Side-chain replacements in a minibinder against a DUF4377 domain-containing protein

The target was a DUF4377 domain-containing protein from Bacteroidota, possibly a single domain of it: MQCSKNSAESNEKIMIVGPQLVDCEGVSPMKCMQVKAKESDNWEYFYGNIQGFNYESGYEYVIKVKVEEVKNPPADGSSQQYTLITQVSKTKK

The starting minibinder: QNFNFNFDFHDPDVVTLMNIFGRKLQEMLSQDEIDEDTMQQLSNILRVVFPDRKEIQDALDTLSKEELIEFQKEALRKYEEQKKLHQ

Here is the predicted structure of the unmutated complex.
Amino acid sequence: MQCSKNSAESNEKIMIVGPQLVDCEGVSPMKCMQVKAKESDNWEYFYGNIQGFNYESGYEYVIKVKVEEVKNPPADGSSQQYTLITQVSKTKK
Amino acid sequence: QNFNFNFDFHDPDVVTLMNIFGRKLQEMLSQDEIDEDTMQQLSNILRVVFPDRKEIQDALDTLSKEELIEFQKEALRKYEEQKKLHQ
């Protein structure tokens, strides 16, 4: 009996992506996207890449992504892989 | 046009997306012309919030401006009603 699924999107979430890359400090100096979960949140640095997402500066995005754990990640690599499912909006800022 | 909205308030993305939806819809309805890019963005939100409700997902493509105003009123009414019951 399947009364309701647990969130089929348990590894899926909405991200708000800011219009500018910012200087940030990963393994070395780099440029980061800024992201947040809700409109009222503060921006946070996003150090990884989002597979399938074609980021352009000057736009604020709302996207749906899949987040998967990477098996045996490199020592200096991310343990999570983000993949674009849906670009919900792309708004010139 | 009874869409029988059922919002999943256990999903925080529903709250985020419906706040964005409400703001974008109100902005579009305040203009003389319907903006097709905004309509597509609104439809995309409905596809995420109501993934199994094609009649809701497609509503924006079939409704006149007057019908969209009524859609907005009914969606907001149901959203706030169900939000209070969830709390």

Nothing here was measured; every structure and every effect on binding was predicted.

1. The D13→W variant's predicted binding fell far below that of the parent, meaning the best design so far, here the starting one. In binder helix 1, D13 had rested against target K13 and I14 and hydrogen-bonded to the I14 backbone. Tryptophan spread over target I14, M15, I16 and A37, bonding to the A37 backbone instead. The binder shifted, and its L17 and I20 lost their original contacts. The large ring apparently could not make up for the arrangement it displaced.

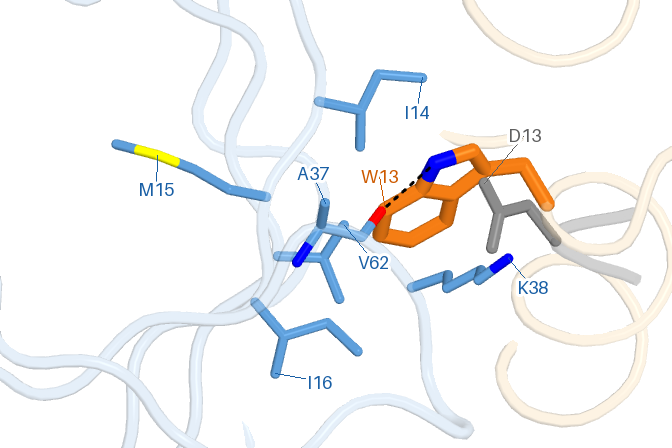
D13→W near target I14, M15, I16 and A37, with the parent overlaid on the new pose, the old side chain gray, the new one orange and target residues blue. Each close-up shows one of several predicted models, with close polar atoms joined by dashes; the text follows the consensus of the predictions, so the two can differ.

2. For predicted binding, Q72→F was beneficial. Neither side chain at this helix 4 position made steady contact with the target, and binder I20 lost its contact with target V62, so the contacts did not explain the gain. This variant became the parent.

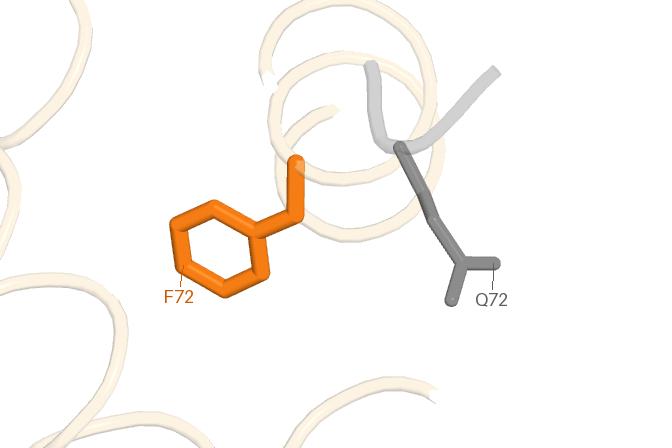
Q72→F, with the earlier binder overlaid on the new pose and no target residue close enough to draw.

3. L17→I + K24→S, both in helix 1, greatly weakened modelled binding. Binder L17 had leaned on target I14, and binder K24 had hydrogen-bonded to target T91. Isoleucine held no steady contact, while the short serine only grazed target E39, E60 and T91. The binder moved, and its D13 left its site. Either replacement could have been responsible, and neither was kept.

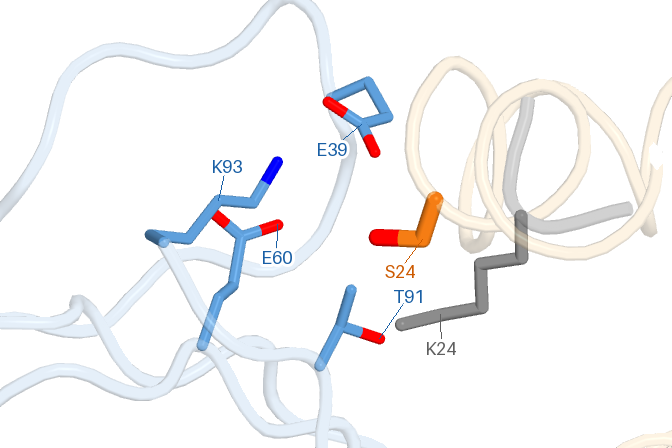
K24→S near target E39, E60, T91 and K93, with the parent overlaid on the new pose.

4. Relative to the parent, S30→A seemed to leave predicted complex formation unaffected. This helix 1 position had no lasting contact with the target, with or without its hydroxyl group. The parent was retained.

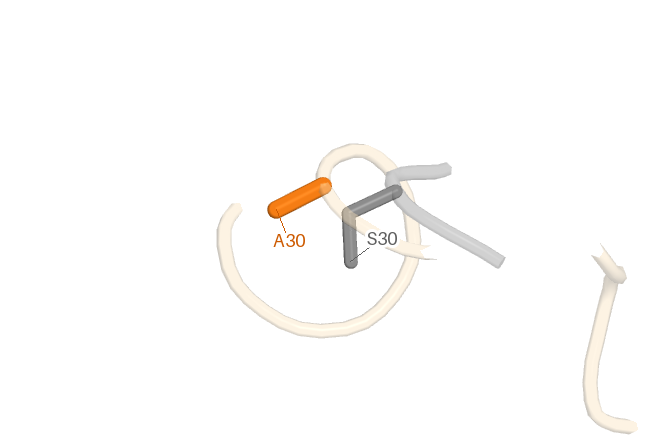
S30→A, with no target residue close enough to draw.

5. The modelled interface after Q41→H was less stable. In helix 2, glutamine had lain against target S89. Histidine preserved that contact and added a hydrogen bond to the backbone of target K90, so the contacts did not account for the decline. An extra hydrogen bond was no guarantee of a better design, and the parent stayed.

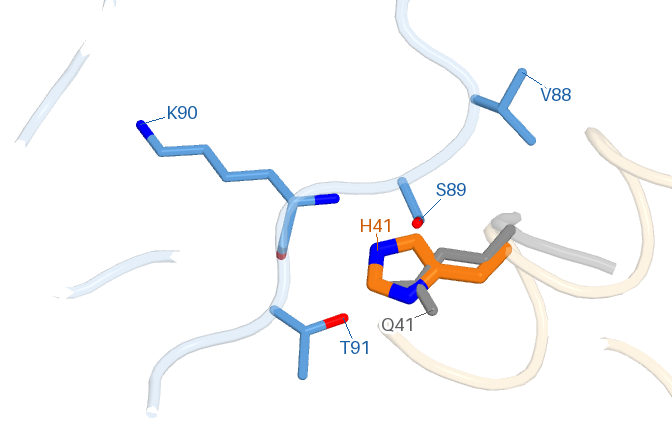
Q41→H beside target V88, S89, K90 and T91.

6. In predicted binding, the Q26→R variant was essentially unchanged. The added positive charge in helix 1 found no steady partner on the target, just as glutamine had found none. It was not carried forward.

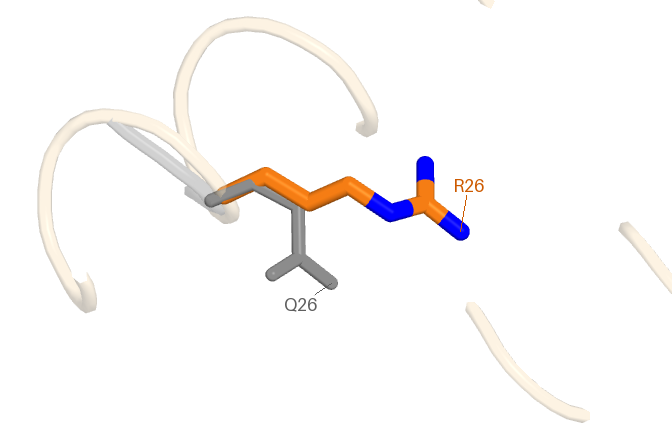
Q26→R, with no target residue within drawing range.

7. The D13→V + V48→L variant was predicted to bind far more weakly than the parent. Valine at binder position 13 still touched target I14 but could not hydrogen-bond to its backbone, and the contact with target K13 disappeared. In helix 2, leucine met target T86 as valine had, while binder N44 lost its hold on target V88. The missing backbone bonds were a plausible cause, although the two replacements were not separated.

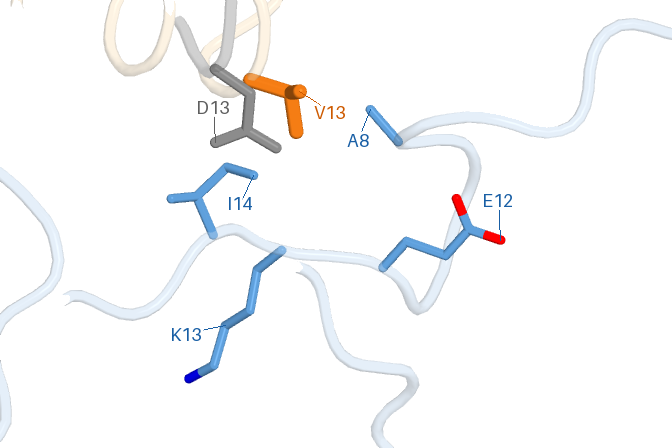
D13→V beside target A8, E12, K13 and I14.

8. For computed binding, E74→S was of little consequence. Neither residue at this helix 4 position engaged the target. Binder I20 regained its contact with target V62 without evident benefit, and the parent was kept.

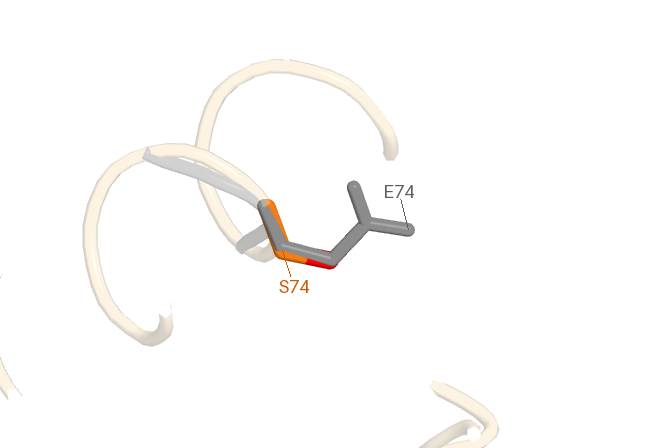
E74→S, with no target residue near enough to show.

9. Q31→S left predicted binding about as it was. This binder loop position made no steady target contact with either polar side chain, so shortening it presumably removed nothing from the interface. The parent again stayed.

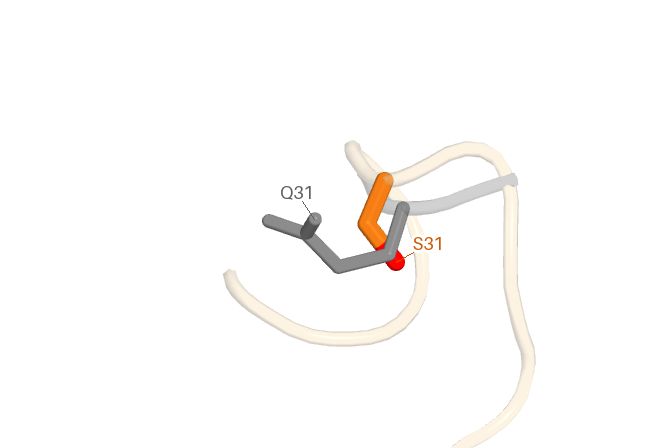
Q31→S, with no target residue close enough to appear.

10. Relative to the parent, D13→Y + V48→T strongly disfavored complex formation in the prediction. Tyrosine touched target I14 without the aspartate's backbone bond. Threonine, more polar than valine, gave up target T86 and only brushed target I14 and V88. Binder L17 and I20 also lost packing, and binder N44 lost its bond to target V88. The damage spanned both contacting helices and could not be assigned to one replacement.

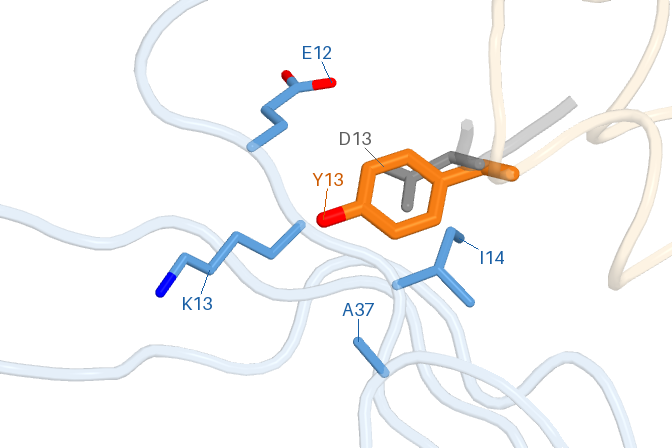
D13→Y beside target E12, K13, I14 and A37.

11. The interface after L17→P + D52→T was predicted to be far less stable. Proline lost the leucine's contact with target I14, while binder loop position 52 had no steady contact before or after. Binder T16 gained contacts with target I16 and A37, but binder I20 and N44 released target E39 and V88. Proline lacks a backbone amide hydrogen and may have distorted helix 1, though its effect was not isolated.

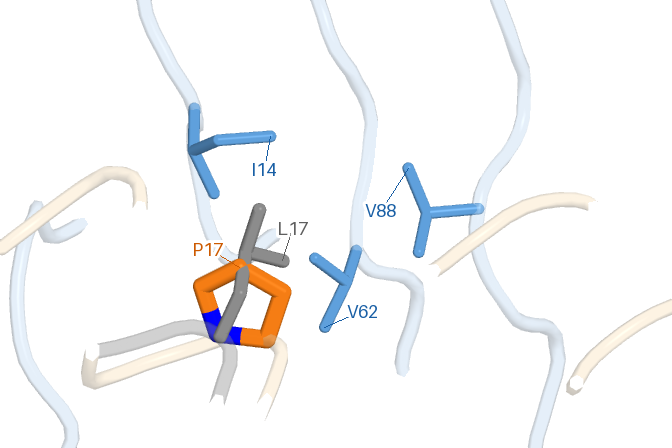
L17→P near target I14, V62 and V88.

12. In modelled binding, the R77→K variant was about unchanged. The replacement preserved a positive charge in helix 4, where neither side chain held on to the target. It was not adopted.

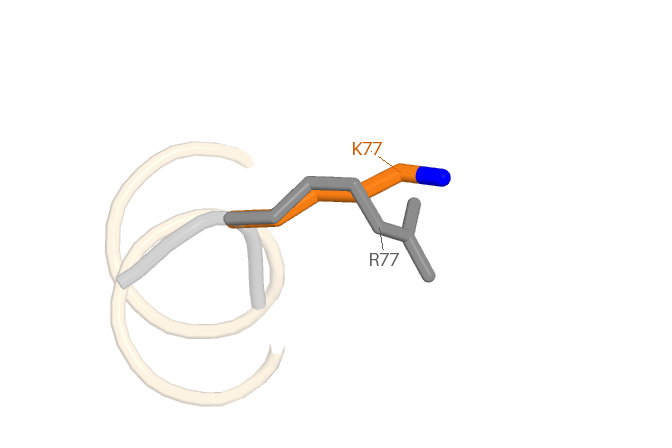
R77→K, with no target residue near enough to draw.

13. The L17→Y + R23→E variant's predicted binding fell far short of the parent's. Binder L17 had contacted target I14, and binder R23 had formed a salt bridge with target E39. The variant could not be placed reliably on the target, so no new contacts could be read. Crowding by the aromatic ring and repulsion between glutamates were both candidate causes on this evidence alone.

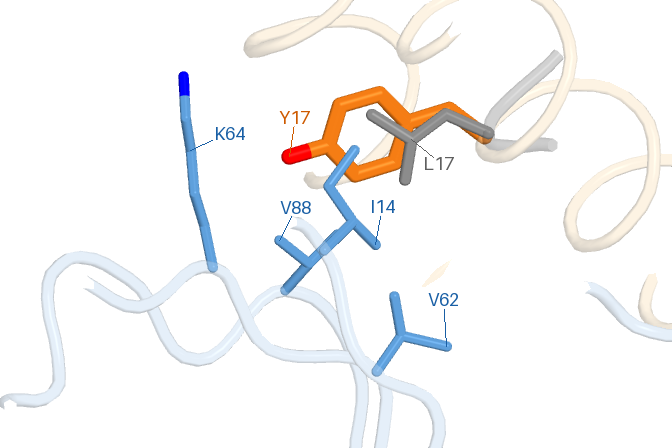
L17→Y near target I14, V62, K64 and V88.

14. For predicted binding, R23→E alone was roughly neutral. The salt bridge vanished, but the glutamate still lay against target E39, with a hydrogen bond involving backbone. The binder shifted: its D13 lost its contacts, while its N19 engaged target K38 and E39 and its I20 reached target I14. This alternative arrangement apparently compensated. The result pointed to tyrosine 17, alone or in combination, as the problem in trial 13. The parent was retained.

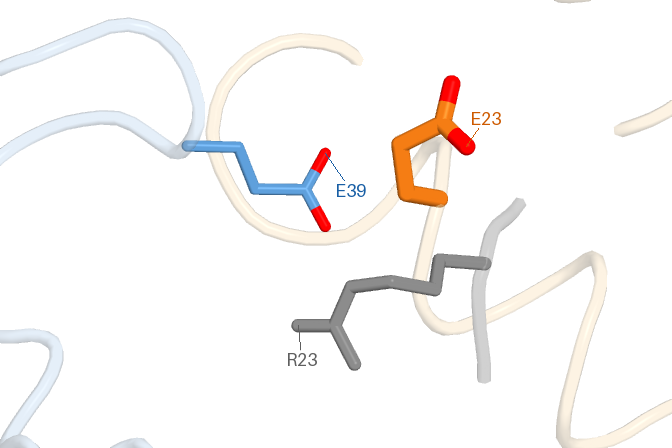
R23→E beside target E39, with the parent overlaid on the new pose.

15. I20→V + I45→M sharply weakened computed binding. The smaller valine in helix 1 traded target E39 for target I14, I16 and V62. In helix 2, methionine scarcely reached target V88, against which isoleucine had rested. The binder shifted and its D13 disengaged, but a similar change had been tolerated in trial 14. Poorer packing at either replaced position may therefore have contributed.

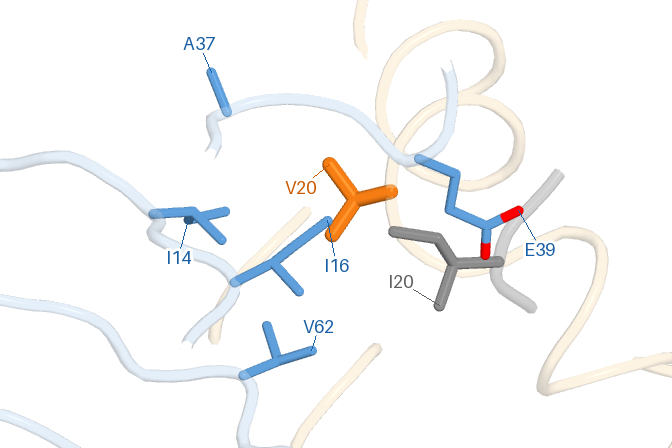
I20→V among target I14, I16, A37, E39 and V62, with the parent overlaid on the new pose.

16. Relative to the parent, D13→M + D58→H was predicted to disfavor complex formation. Methionine lay against target E12, K13, I14 and K64 but offered no hydrogen bond to the I14 backbone. Position 58, in binder helix 3, had no steady contact either way. As in the other position 13 variants, nonpolar contact seemed a poor substitute for the aspartate, although the histidine could also have played a part.

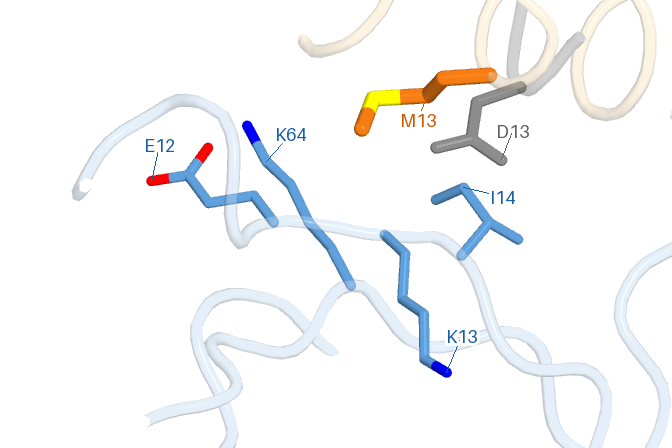
D13→M beside target E12, K13, I14 and K64.

17. The modelled interface after Q41→H + R53→E was more stable. Where glutamine had touched only target S89, histidine lay against both S89 and K90 and hydrogen-bonded to the K90 backbone. Histidine alone had impaired the same parent in trial 5, so R53→E made the difference in this setting. Yet that binder loop position had no steady target contact before or after, which suggested an indirect effect, perhaps through overall charge or loop shape. Both replacements entered the new parent.

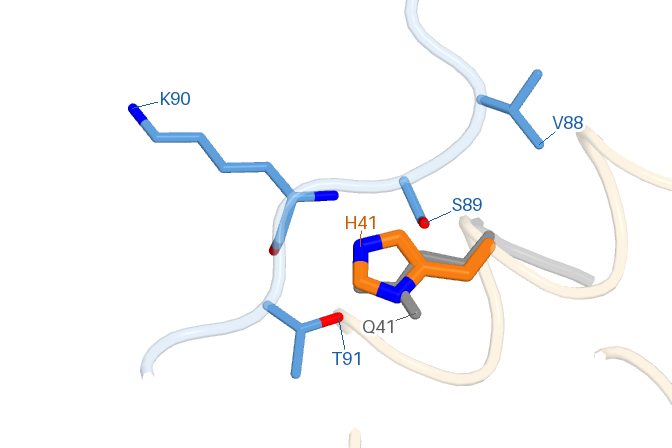
Q41→H in the paired variant, beside target V88, S89, K90 and T91.

18. In predicted binding, the H41→M variant was severely impaired. Methionine kept contact with target S89 but lost both the packing and the backbone bond at target K90. The binder shifted, its D13 exchanged the bond to target I14 for a salt bridge with target K64, and its I20 left target E39. A polar side chain at position 41 seemed to help hold the binder in place, and histidine stayed.

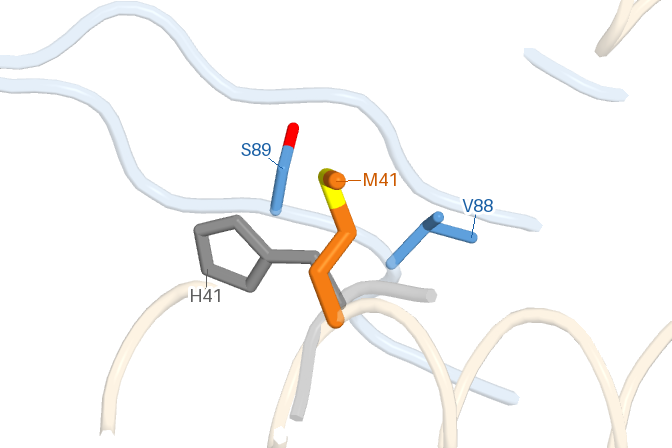
H41→M beside target V88 and S89, with the parent overlaid on the new pose.

19. The D13→L + R23→Y variant's computed binding underperformed the parent's by a wide margin. Leucine could not supply the side-chain hydrogen bond to target I14, nor tyrosine the salt bridge to target E39. No dependable bound arrangement emerged, so the share of each replacement remained unknown.

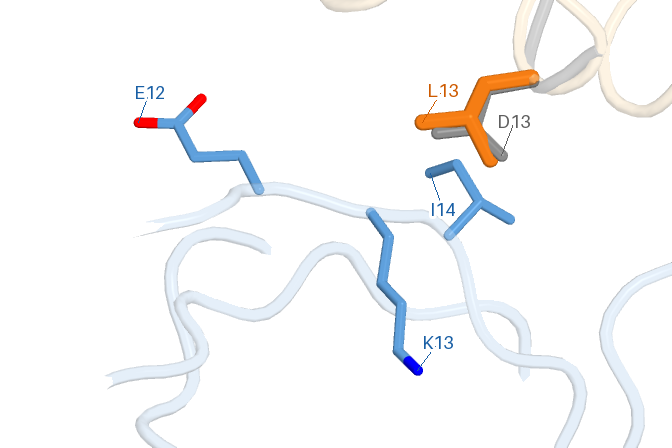
D13→L near target E12, K13 and I14, with the variant overlaid on the parent's pose.

The best design came from trial 17 and carried Q41→H + R53→E + Q72→F. Its interface was modelled with confidence, and its predicted binding was far better than that of the starting design.

Its sequence: QNFNFNFDFHDPDVVTLMNIFGRKLQEMLSQDEIDEDTMQHLSNILRVVFPDEKEIQDALDTLSKEELIEFFKEALRKYEEQKKLHQ

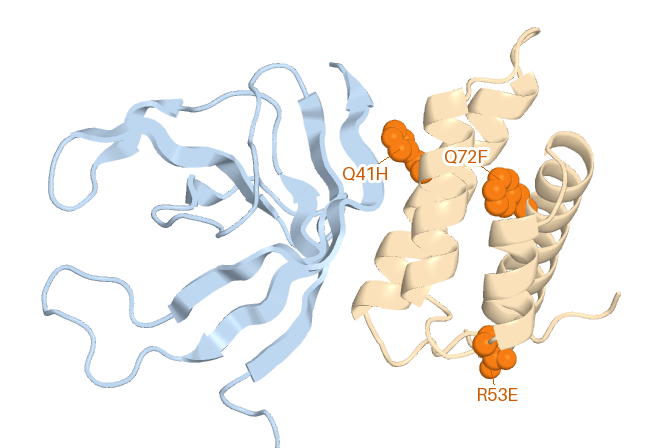
The final complex, with the target pale blue, the binder pale orange and side chains that differ from the start as orange spheres.

The predictions favored a binder that hydrogen-bonded to the backbone of the target's strands while covering nearby nonpolar side chains. In helix 1, this meant aspartate at position 13, bonded to the backbone of target I14, and leucine at 17, resting on the same residue. Isoleucine at 20 met target E39 and V62, and lysine at 24 reached target T91. Arginine at 23 paired with target E39, although glutamate was tolerated there with a shifted pose.

In helix 2, they favored asparagine at 44, bonded to the backbone of target V88, and histidine at 41, bonded to that of target K90. The histidine came out ahead only alongside binder E53. That glutamate and binder F72 helped without steady target contacts, so positions outside the interface also deserved attention, even though most single replacements there changed little.

The predictions disfavored every variant with a nonpolar or aromatic residue at binder position 13, with isoleucine, proline or tyrosine at 17, or with methionine at 41. Variants altered at binder positions 20, 24, 45 and 48 also fared badly. Much of that evidence came from paired replacements, so the firmest warnings were against D13→W and H41→M, each of which removed a hydrogen bond to a target strand and moved the binder.